The target is a Bet v I/Major latex protein domain-containing protein from Pentapetalae, possibly a single domain of it: MVSGQVSHELEVAAPAAKVWEIYGTLQLPKLVEENLTTILEKIEVVEGEGGVGTVLNLHFVPGVFKFKSYKEKYTKVDDEKLVKEAEVVEGGYLDFGFTLYRTRFEIIEKKDDESAAAASSIIKSTIEYEVKDDEYSAQNLSLVSIDPLAAIALLAQNQLTNNNTN

The starting design is a 77-residue minibinder: SDEEQYRRAREAVFGGDANGKDDQLREVFEKVRAVRSADDLRELVRSLTADDYYIALKILRAFDPELAELAREFASE

Backbone model:
């Protein structure tokens, strides 16, 4: 079994609570579906309302990934620590030798900044993965990219900074 | 040729047919090709929507992986 992780961080000039209103709820998949139209065709809520046990079915634009869709399940939604985790449970990476593909979003408040009047946060996105220890599965490690999650973070940052209009 | 490089960009982003997104892809491709300096790249990254940024990044990774890494750095500023 080969395992690893990749991560990305982005600072956002918004309080952690505002960032969490997006990331900690189904606002995030709605925002993504509406605005990342070169990556995703559709995101269906198969089960749940945004808490642990929520299942989403992600349908990708043809050719963007080696797979057309996958289902992911929310396995952690911690409103106190501002952490959400989701795991692929059907299709996608699981068809390519992965035994684990987990996304973690963490919202980190920068309360003790020298600028006491300004609030900012860090969006930390992590992919944690495991693949079978064989040649075929090892070749598919190249399918892991943090870039889609980085694009999501930029989208959220843009949404939150535009909340200051008027 | 310019058309051959565009087809390479399309392959990198969509793996083939652009599915009606050729106009968007060409626009982003031309912006990426116009980059001549680190400052050009920084301004480009700051100007793109998240959707267009993802396209630009895939094009850069196919044509110049070092510029792709620099673009990631600028996107996180």
């Amino acid at each position: 079994m080969v395992s690893g992780q990749v991560s990305h961080e982005l600072e956002v000039a918004a309080p952690a609570a505002k960032v969490w209103e997006i990331y900690g709820t189904l606002q995030l998949p709605k925002l993504v579906e509406e605005n990342l139209t070169t990556i995703l065709e559709k995101i269906e809520v198969v089960e749940g309302e945004g808490g642990v046990g929520t299942v989403l079915n992600l349908h990708f634009v043809p050719g963007v990934f080696k797979f057309k869709s996958y289902k992911e399940k929310y396995t952690k939604v911690d409103d106190e620590k501002l952490v959400k985790e989701a795991e692929v449970v059907e299709g996608g990476y699981l068809d390519f030798g992965f035994t684990l593909y987990r996304t973690r979003f963490e919202i980190i408040e920068k309360k003790d900044d020298e600028s006491a009047a300004a609030a900012s946060s860090i969006i930390k996105s992590t992919i944690e993965y495991e693949v079978k220890d064989d040649e075929y599965s090892a070749q598919n490690l190249s399918l892991v990219s943090i870039d889609p999650l980085a694009a999501i973070a930029l989208l959220a940052q843009n949404q939150l900074t535009n909340n200051n209009t008027n | 040729s310019d058309e051959e490089q565009y087809r390479r960009a399309r392959e990198a982003v969509f793996g083939g047919d652009a599915n009606g997104k050729d106009d968007q892809l060409r626009e982003v491709f031309e912006k990426v090709r116009a980059v001549r300096s680190a400052d050009d790249l920084r301004e480009l990254v700051r100007s793109l929507t998240a959707d267009d940024y993802y396209i630009a990044l895939k094009i850069l990774r196919a044509f110049d992986p070092e510029l792709a890494e620099l673009a990631r750095e600028f996107a996180s500023e």

Every structure and binding effect described here is computed, and none has been measured.

The site combines the target's helical surface from Ile146 to Asn158, loop residues Leu36 to Ile39 and Val61 to Val64, and a strand carrying His8. Binder helix 4 makes most of the starting contacts. Its Ala50 and Tyr53 lie against target Leu154, its Asp51 hydrogen-bonds to target Thr37 and Thr38, and its Tyr54 rests on target Ile39, Asp147 and Pro148. Binder Arg61 and Arg72 form salt bridges with target Asp147, while Phe14, in binder helix 1, covers target Thr38, Val61 and Val64.

The first step, K21L+A50M+Y54W, is predicted to bind far worse than the starting design. Beforehand, binder loop residue Lys21 touches target Thr38, Ala50 meets target Leu154 and Leu155, and Tyr54 sits over the target's Ile39 and Pro148. The variant cannot be placed reliably on the target. Enlarging two helix 4 side chains may crowd the interface, but the three edits cannot be judged separately.

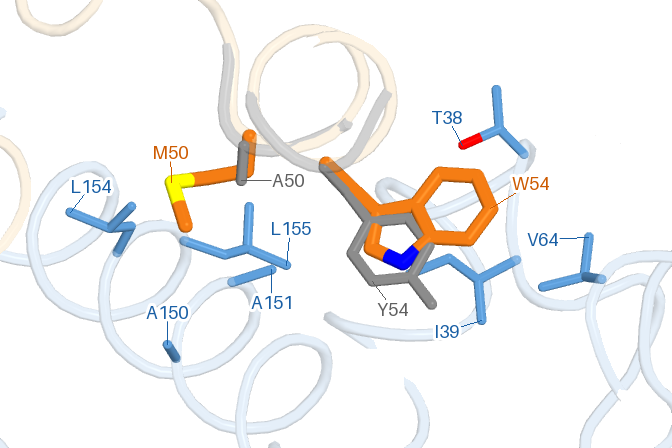
Y54W and A50M, laid onto the earlier pose near target Ile39, Leu154 and Leu155, with old side chains gray, new ones orange and target residues blue. Throughout, dashed lines are the polar contacts of just the one model drawn; the text counts only contacts that most of the models share.

N19V also ranks far worse than the starting design. Binder Asn19, in a loop, only grazes target Val61 and Pro62. Valine keeps no stable contact, and binder Lys21 loses its hold on target Thr38. So light a contact hardly explains the loss, though a β-branched residue may disfavor a loop shape that asparagine allows.

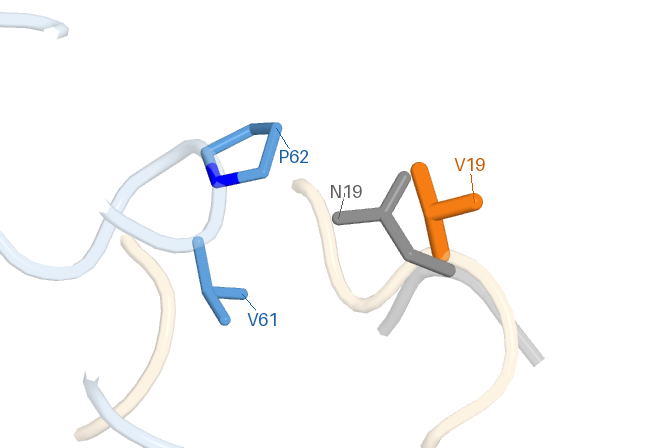
N19V beside target Val61 and Pro62.

With D17E+K58R+S76N, predicted binding is improved, and this variant becomes the running best. In the binder's loop, the longer Glu17 reaches target Pro62 and Gly63, where Asp17 had no lasting contact. Position 58, in helix 4, trades a faint touch on target Val64 for one on Asp147. In helix 5, Asn76 keeps the serine's hydrogen bond to target His8, adds one to the backbone of Glu9 and lies against Leu10. Binder Lys21 also shifts from target Thr38 to Val61. Extra reach at both edges of the site plausibly helps, although no single edit can be credited.

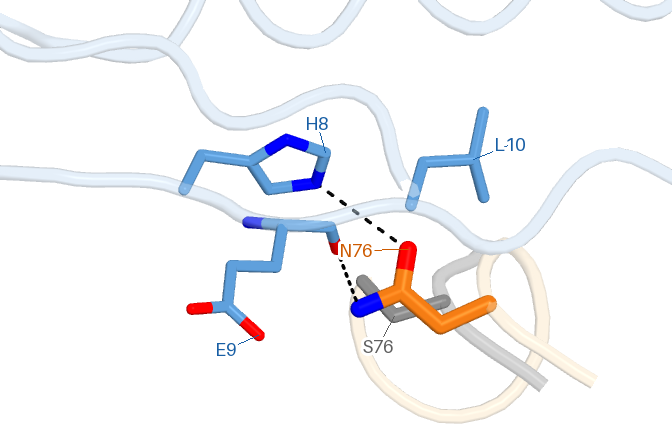
S76N beside target His8, Glu9 and Leu10.

F14A+E17M+Y53F comes out far behind the running best in the prediction, and no dependable bound structure emerges. The edits remove the ring that covers target Val61 and Val64, the carboxylate beside target Pro62 and Gly63, and the hydroxyl of the helix 4 tyrosine on target Leu154. Losing the ring of binder Phe14 sacrifices the most nonpolar surface, which makes it a suspect rather than an established cause.

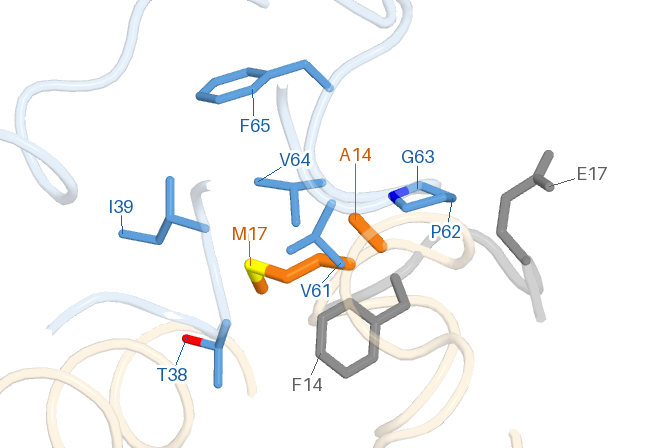
E17M and F14A, laid onto the earlier pose near target Val61, Pro62, Gly63 and Val64.

Predicted binding is sharply reduced by V13T+F14M+Y54E, again with no trustworthy pose. Binder Val13, in helix 1, only brushes target Gly63 and Val64, but Phe14 and Tyr54 both press aromatic rings onto the target. Methionine is a flexible substitute for a flat ring, and glutamate brings negative charge to a position that faces target Asp147. Either could contribute.

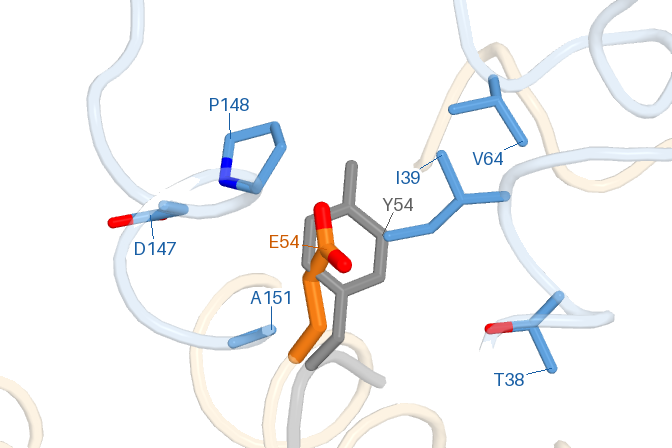
Y54E, laid onto the earlier pose near target Ile39, Asp147 and Pro148.

On its own, A50Y is predicted to bind much worse. In the running best, binder Ala50 lies against target Leu155. Tyrosine spreads over target Leu36, Leu154, Leu155 and Asn158, and hydrogen-bonds to the last of these. Elsewhere, binder Gln24 and Arg58 find new contacts, while Asn76 leaves target Leu10. These distant changes suggest that the bulky ring shifts the whole binder, so a richer set of local contacts need not mean a better fit.

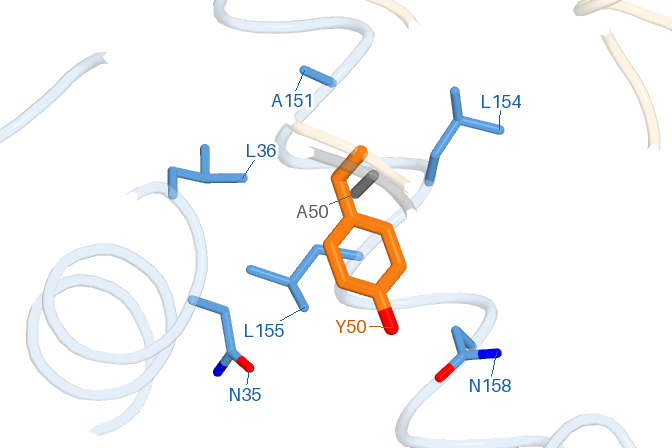
A50Y among target Leu36, Leu154, Leu155 and Asn158.

The next step, A50L+R61E+R72K, ranks far below the running best. Binder Leu50 meets target Leu154 as well as Leu155, and Lys72 preserves the salt bridge to target Asp147. Glu61, however, replaces a salt bridge from helix 4 with a like charge close to that aspartate. Repulsion is a natural explanation, but extra bulk at position 50 may also matter, and neither effect is isolated.

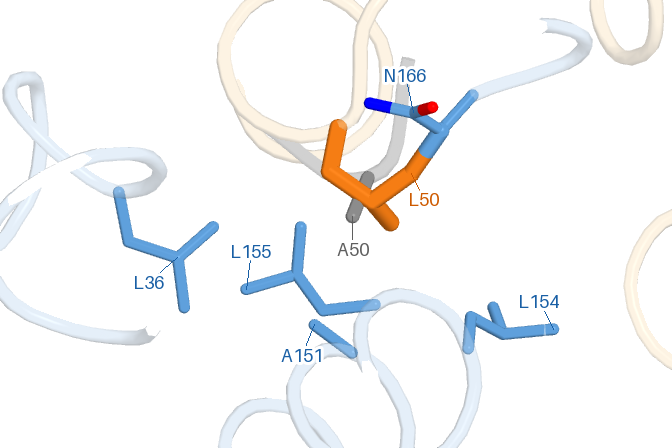
A50L near target Leu36, Leu154 and Leu155.

F14L leaves the design far behind in the prediction. Binder Phe14 sits firmly on target Val61 and Val64, whereas leucine merely skims Pro62, Gly63 and Val64. A new contact between binder Tyr53 and target Ala151 does not compensate. This loop of the target seems to need the reach and broad face of the ring, in keeping with the earlier variants carrying alanine or methionine here.

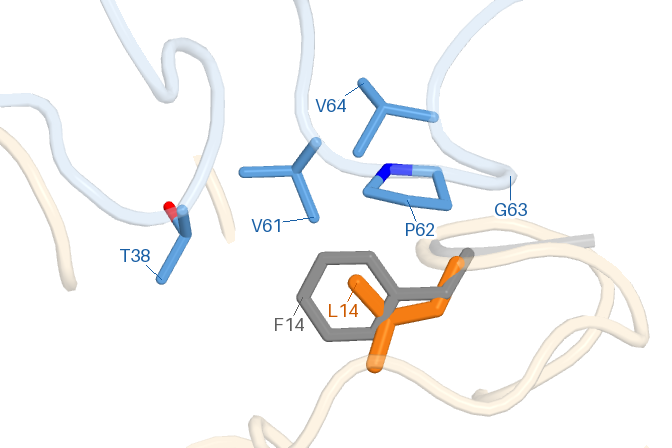
F14L beside target Val61, Pro62, Gly63 and Val64.

With T49N, predicted binding is essentially unchanged, so the running best stands. Binder Thr49, in the loop before helix 4, has no persistent contact, and asparagine only just reaches target Asn166. Exchanging small polar residues at this rim appears to matter little.

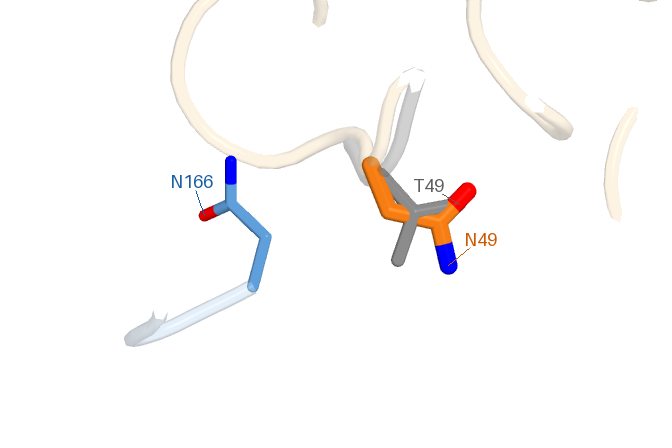
T49N near target Asn166.

N76Y is predicted to bind far worse. The amide of binder Asn76 hydrogen-bonds to target His8 and the Glu9 backbone, next to Leu10. Tyrosine gives up these contacts to lie against target His8 and Ala150, while binder Arg58 gains a hydrogen bond to the backbone of target Val64. The target's strand probably suits a compact polar partner better than a large ring.

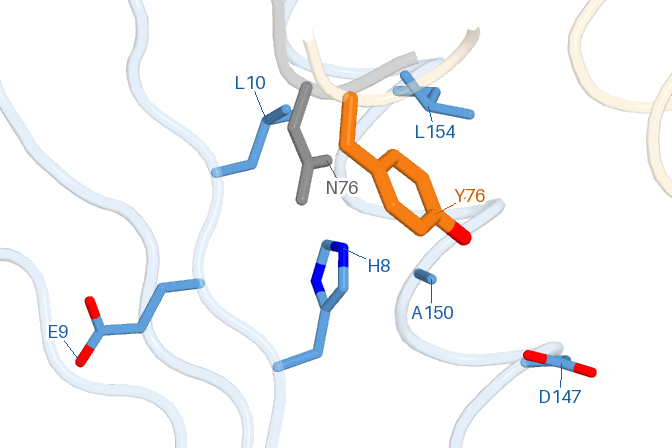
N76Y near target His8, Glu9, Leu10 and Ala150.

R46K ranks about level with the running best and is not carried forward. Neither side chain at this position in binder helix 3 engages the target consistently, and the positive charge is conserved, so little change is expected.

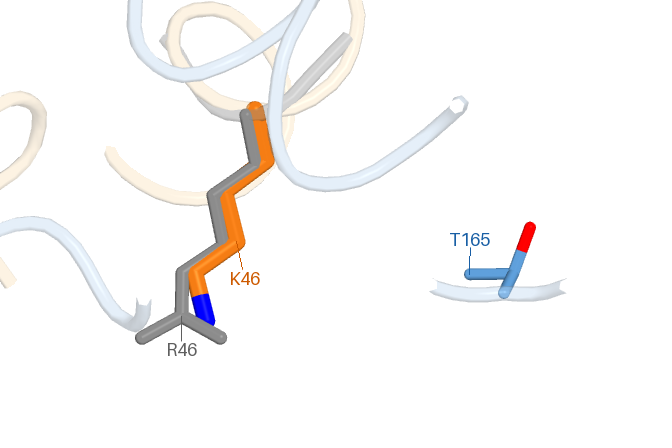
R46K with target Thr165.

For N19D+Q24R+L48I, predicted binding is greatly reduced, and the placement of the binder becomes uncertain. In the running best, binder Asn19 rests on target Val61 and Pro62 and hydrogen-bonds to the Pro62 backbone. Binder Gln24, in helix 2, scarcely meets target Thr38, and loop residue Leu48 has no regular contact. Aspartate cannot donate a hydrogen bond as the amide does, which may explain the loss, though the other edits could share in it.

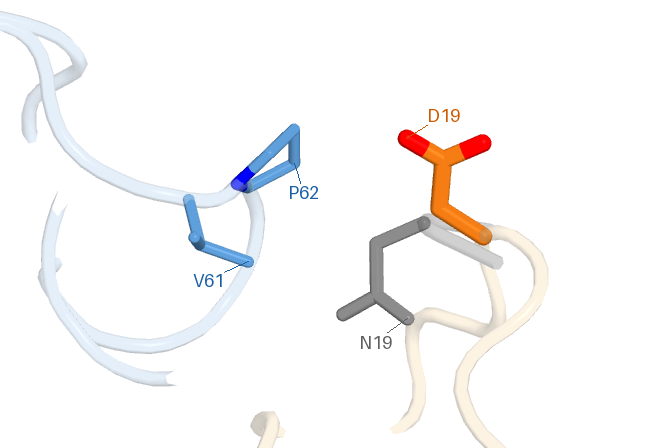
N19D beside target Val61 and Pro62.

Y54R ranks far worse and yields no convincing complex. Arginine might seem a good partner for target Asp147, but binder Tyr54 also covers the target's nonpolar Ile39 and Pro148. The position likely needs an uncharged ring of about this size, which would also fit the variants containing tryptophan and glutamate.

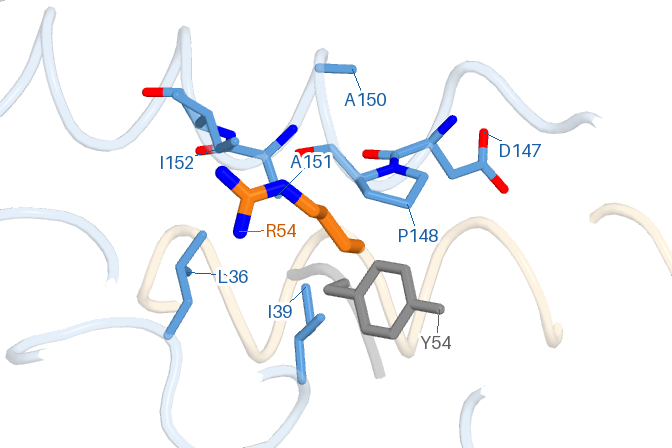
Y54R, laid onto the earlier pose near target Ile39, Asp147 and Pro148.

L57K comes out behind in the prediction, though less severely. Binder Leu57, in helix 4, lies against target Asp147. Lysine forms a salt bridge with it instead, and binder Arg58 gains one too. Meanwhile binder Asp51 loses its packing against target Thr37, and Asn76 its hydrogen bond to target His8. With binder Arg61 and Arg72 already serving this aspartate, further positive charge may not repay the loss of leucine's close fit.

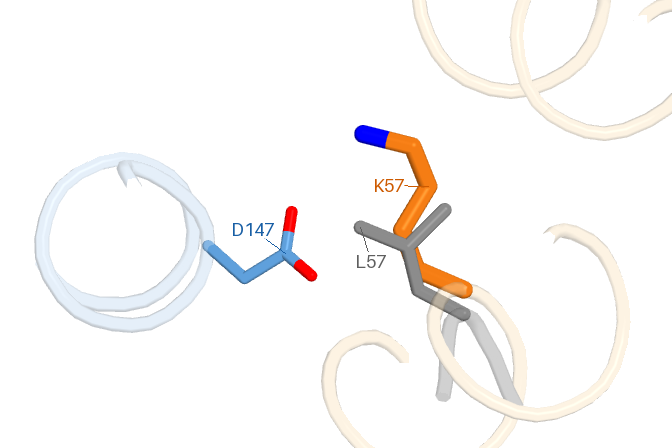
L57K beside target Asp147.

R72F is predicted to bind better and becomes the running best. In helix 5, binder Arg72 surrenders its salt bridge to target Asp147, and the new ring settles on target His8, Ile146 and Ala150. Binder Arg58 now pairs with the aspartate, Phe14 regains target Thr38, and Tyr53 reaches target Ala151, although Asn76 loses its hydrogen bond to target His8. The gain probably comes from covering a largely nonpolar patch while other arginines satisfy the charge.

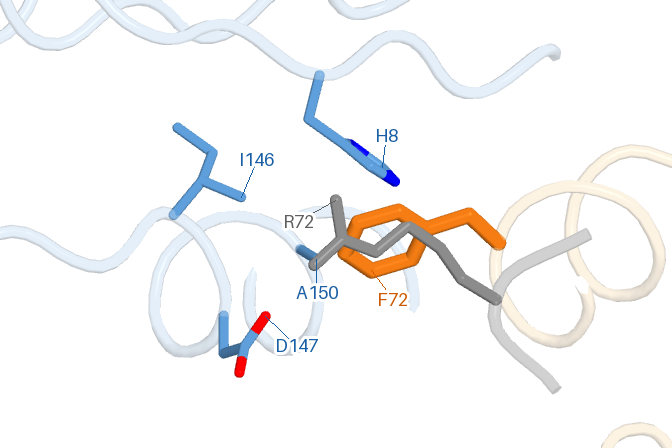
R72F among target His8, Ile146, Asp147 and Ala150.

The best design overall carries D17E+K58R+S76N+R72F, has a confidently modelled interface and is predicted to bind far better than the start: SDEEQYRRAREAVFGGEANGKDDQLREVFEKVRAVRSADDLRELVRSLTADDYYIALRILRAFDPELAELAFEFANE

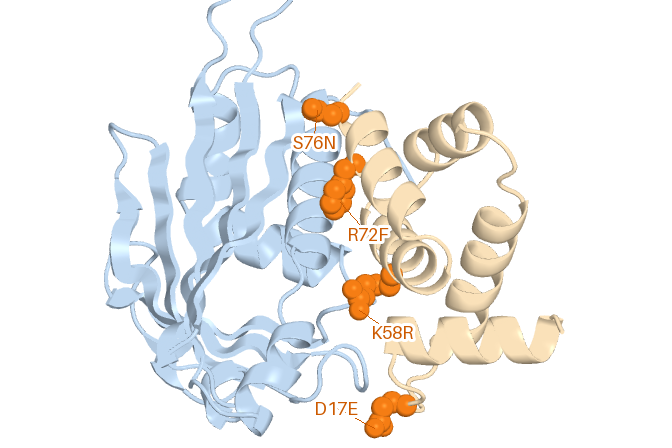
The whole final complex, with the target pale blue, the binder pale orange and side chains that differ from the start as orange spheres.

Against this target, the predictions favor aromatic rings at three binder positions: Phe14 on the target's Val61 and Val64, Tyr54 on its Ile39 and Pro148, and Phe72 on its His8, Ile146 and Ala150. They favor a small Ala50 against target Leu154 and Leu155, and a nonpolar Leu57 beside target Asp147, whose charge is met by binder Arg58 and Arg61. Binder Asp51 hydrogen-bonds to target Thr37 and Thr38 in both the starting and best designs, though no edit tests it. At the edges, the favored partners are compact amides, with binder Asn19 at the backbone of target Pro62 and Asn76 at the strand, where it finally bonds to the backbone of target Glu11. Binder positions 46 and 49 tolerate conservative changes. The predictions argue against shrinking Phe14, putting charge at binder position 54, placing large rings at 50 or 76, or putting valine at 19. Around target Asp147, they discourage extra positive charge at the expense of packing, and probably nearby acidic residues as well.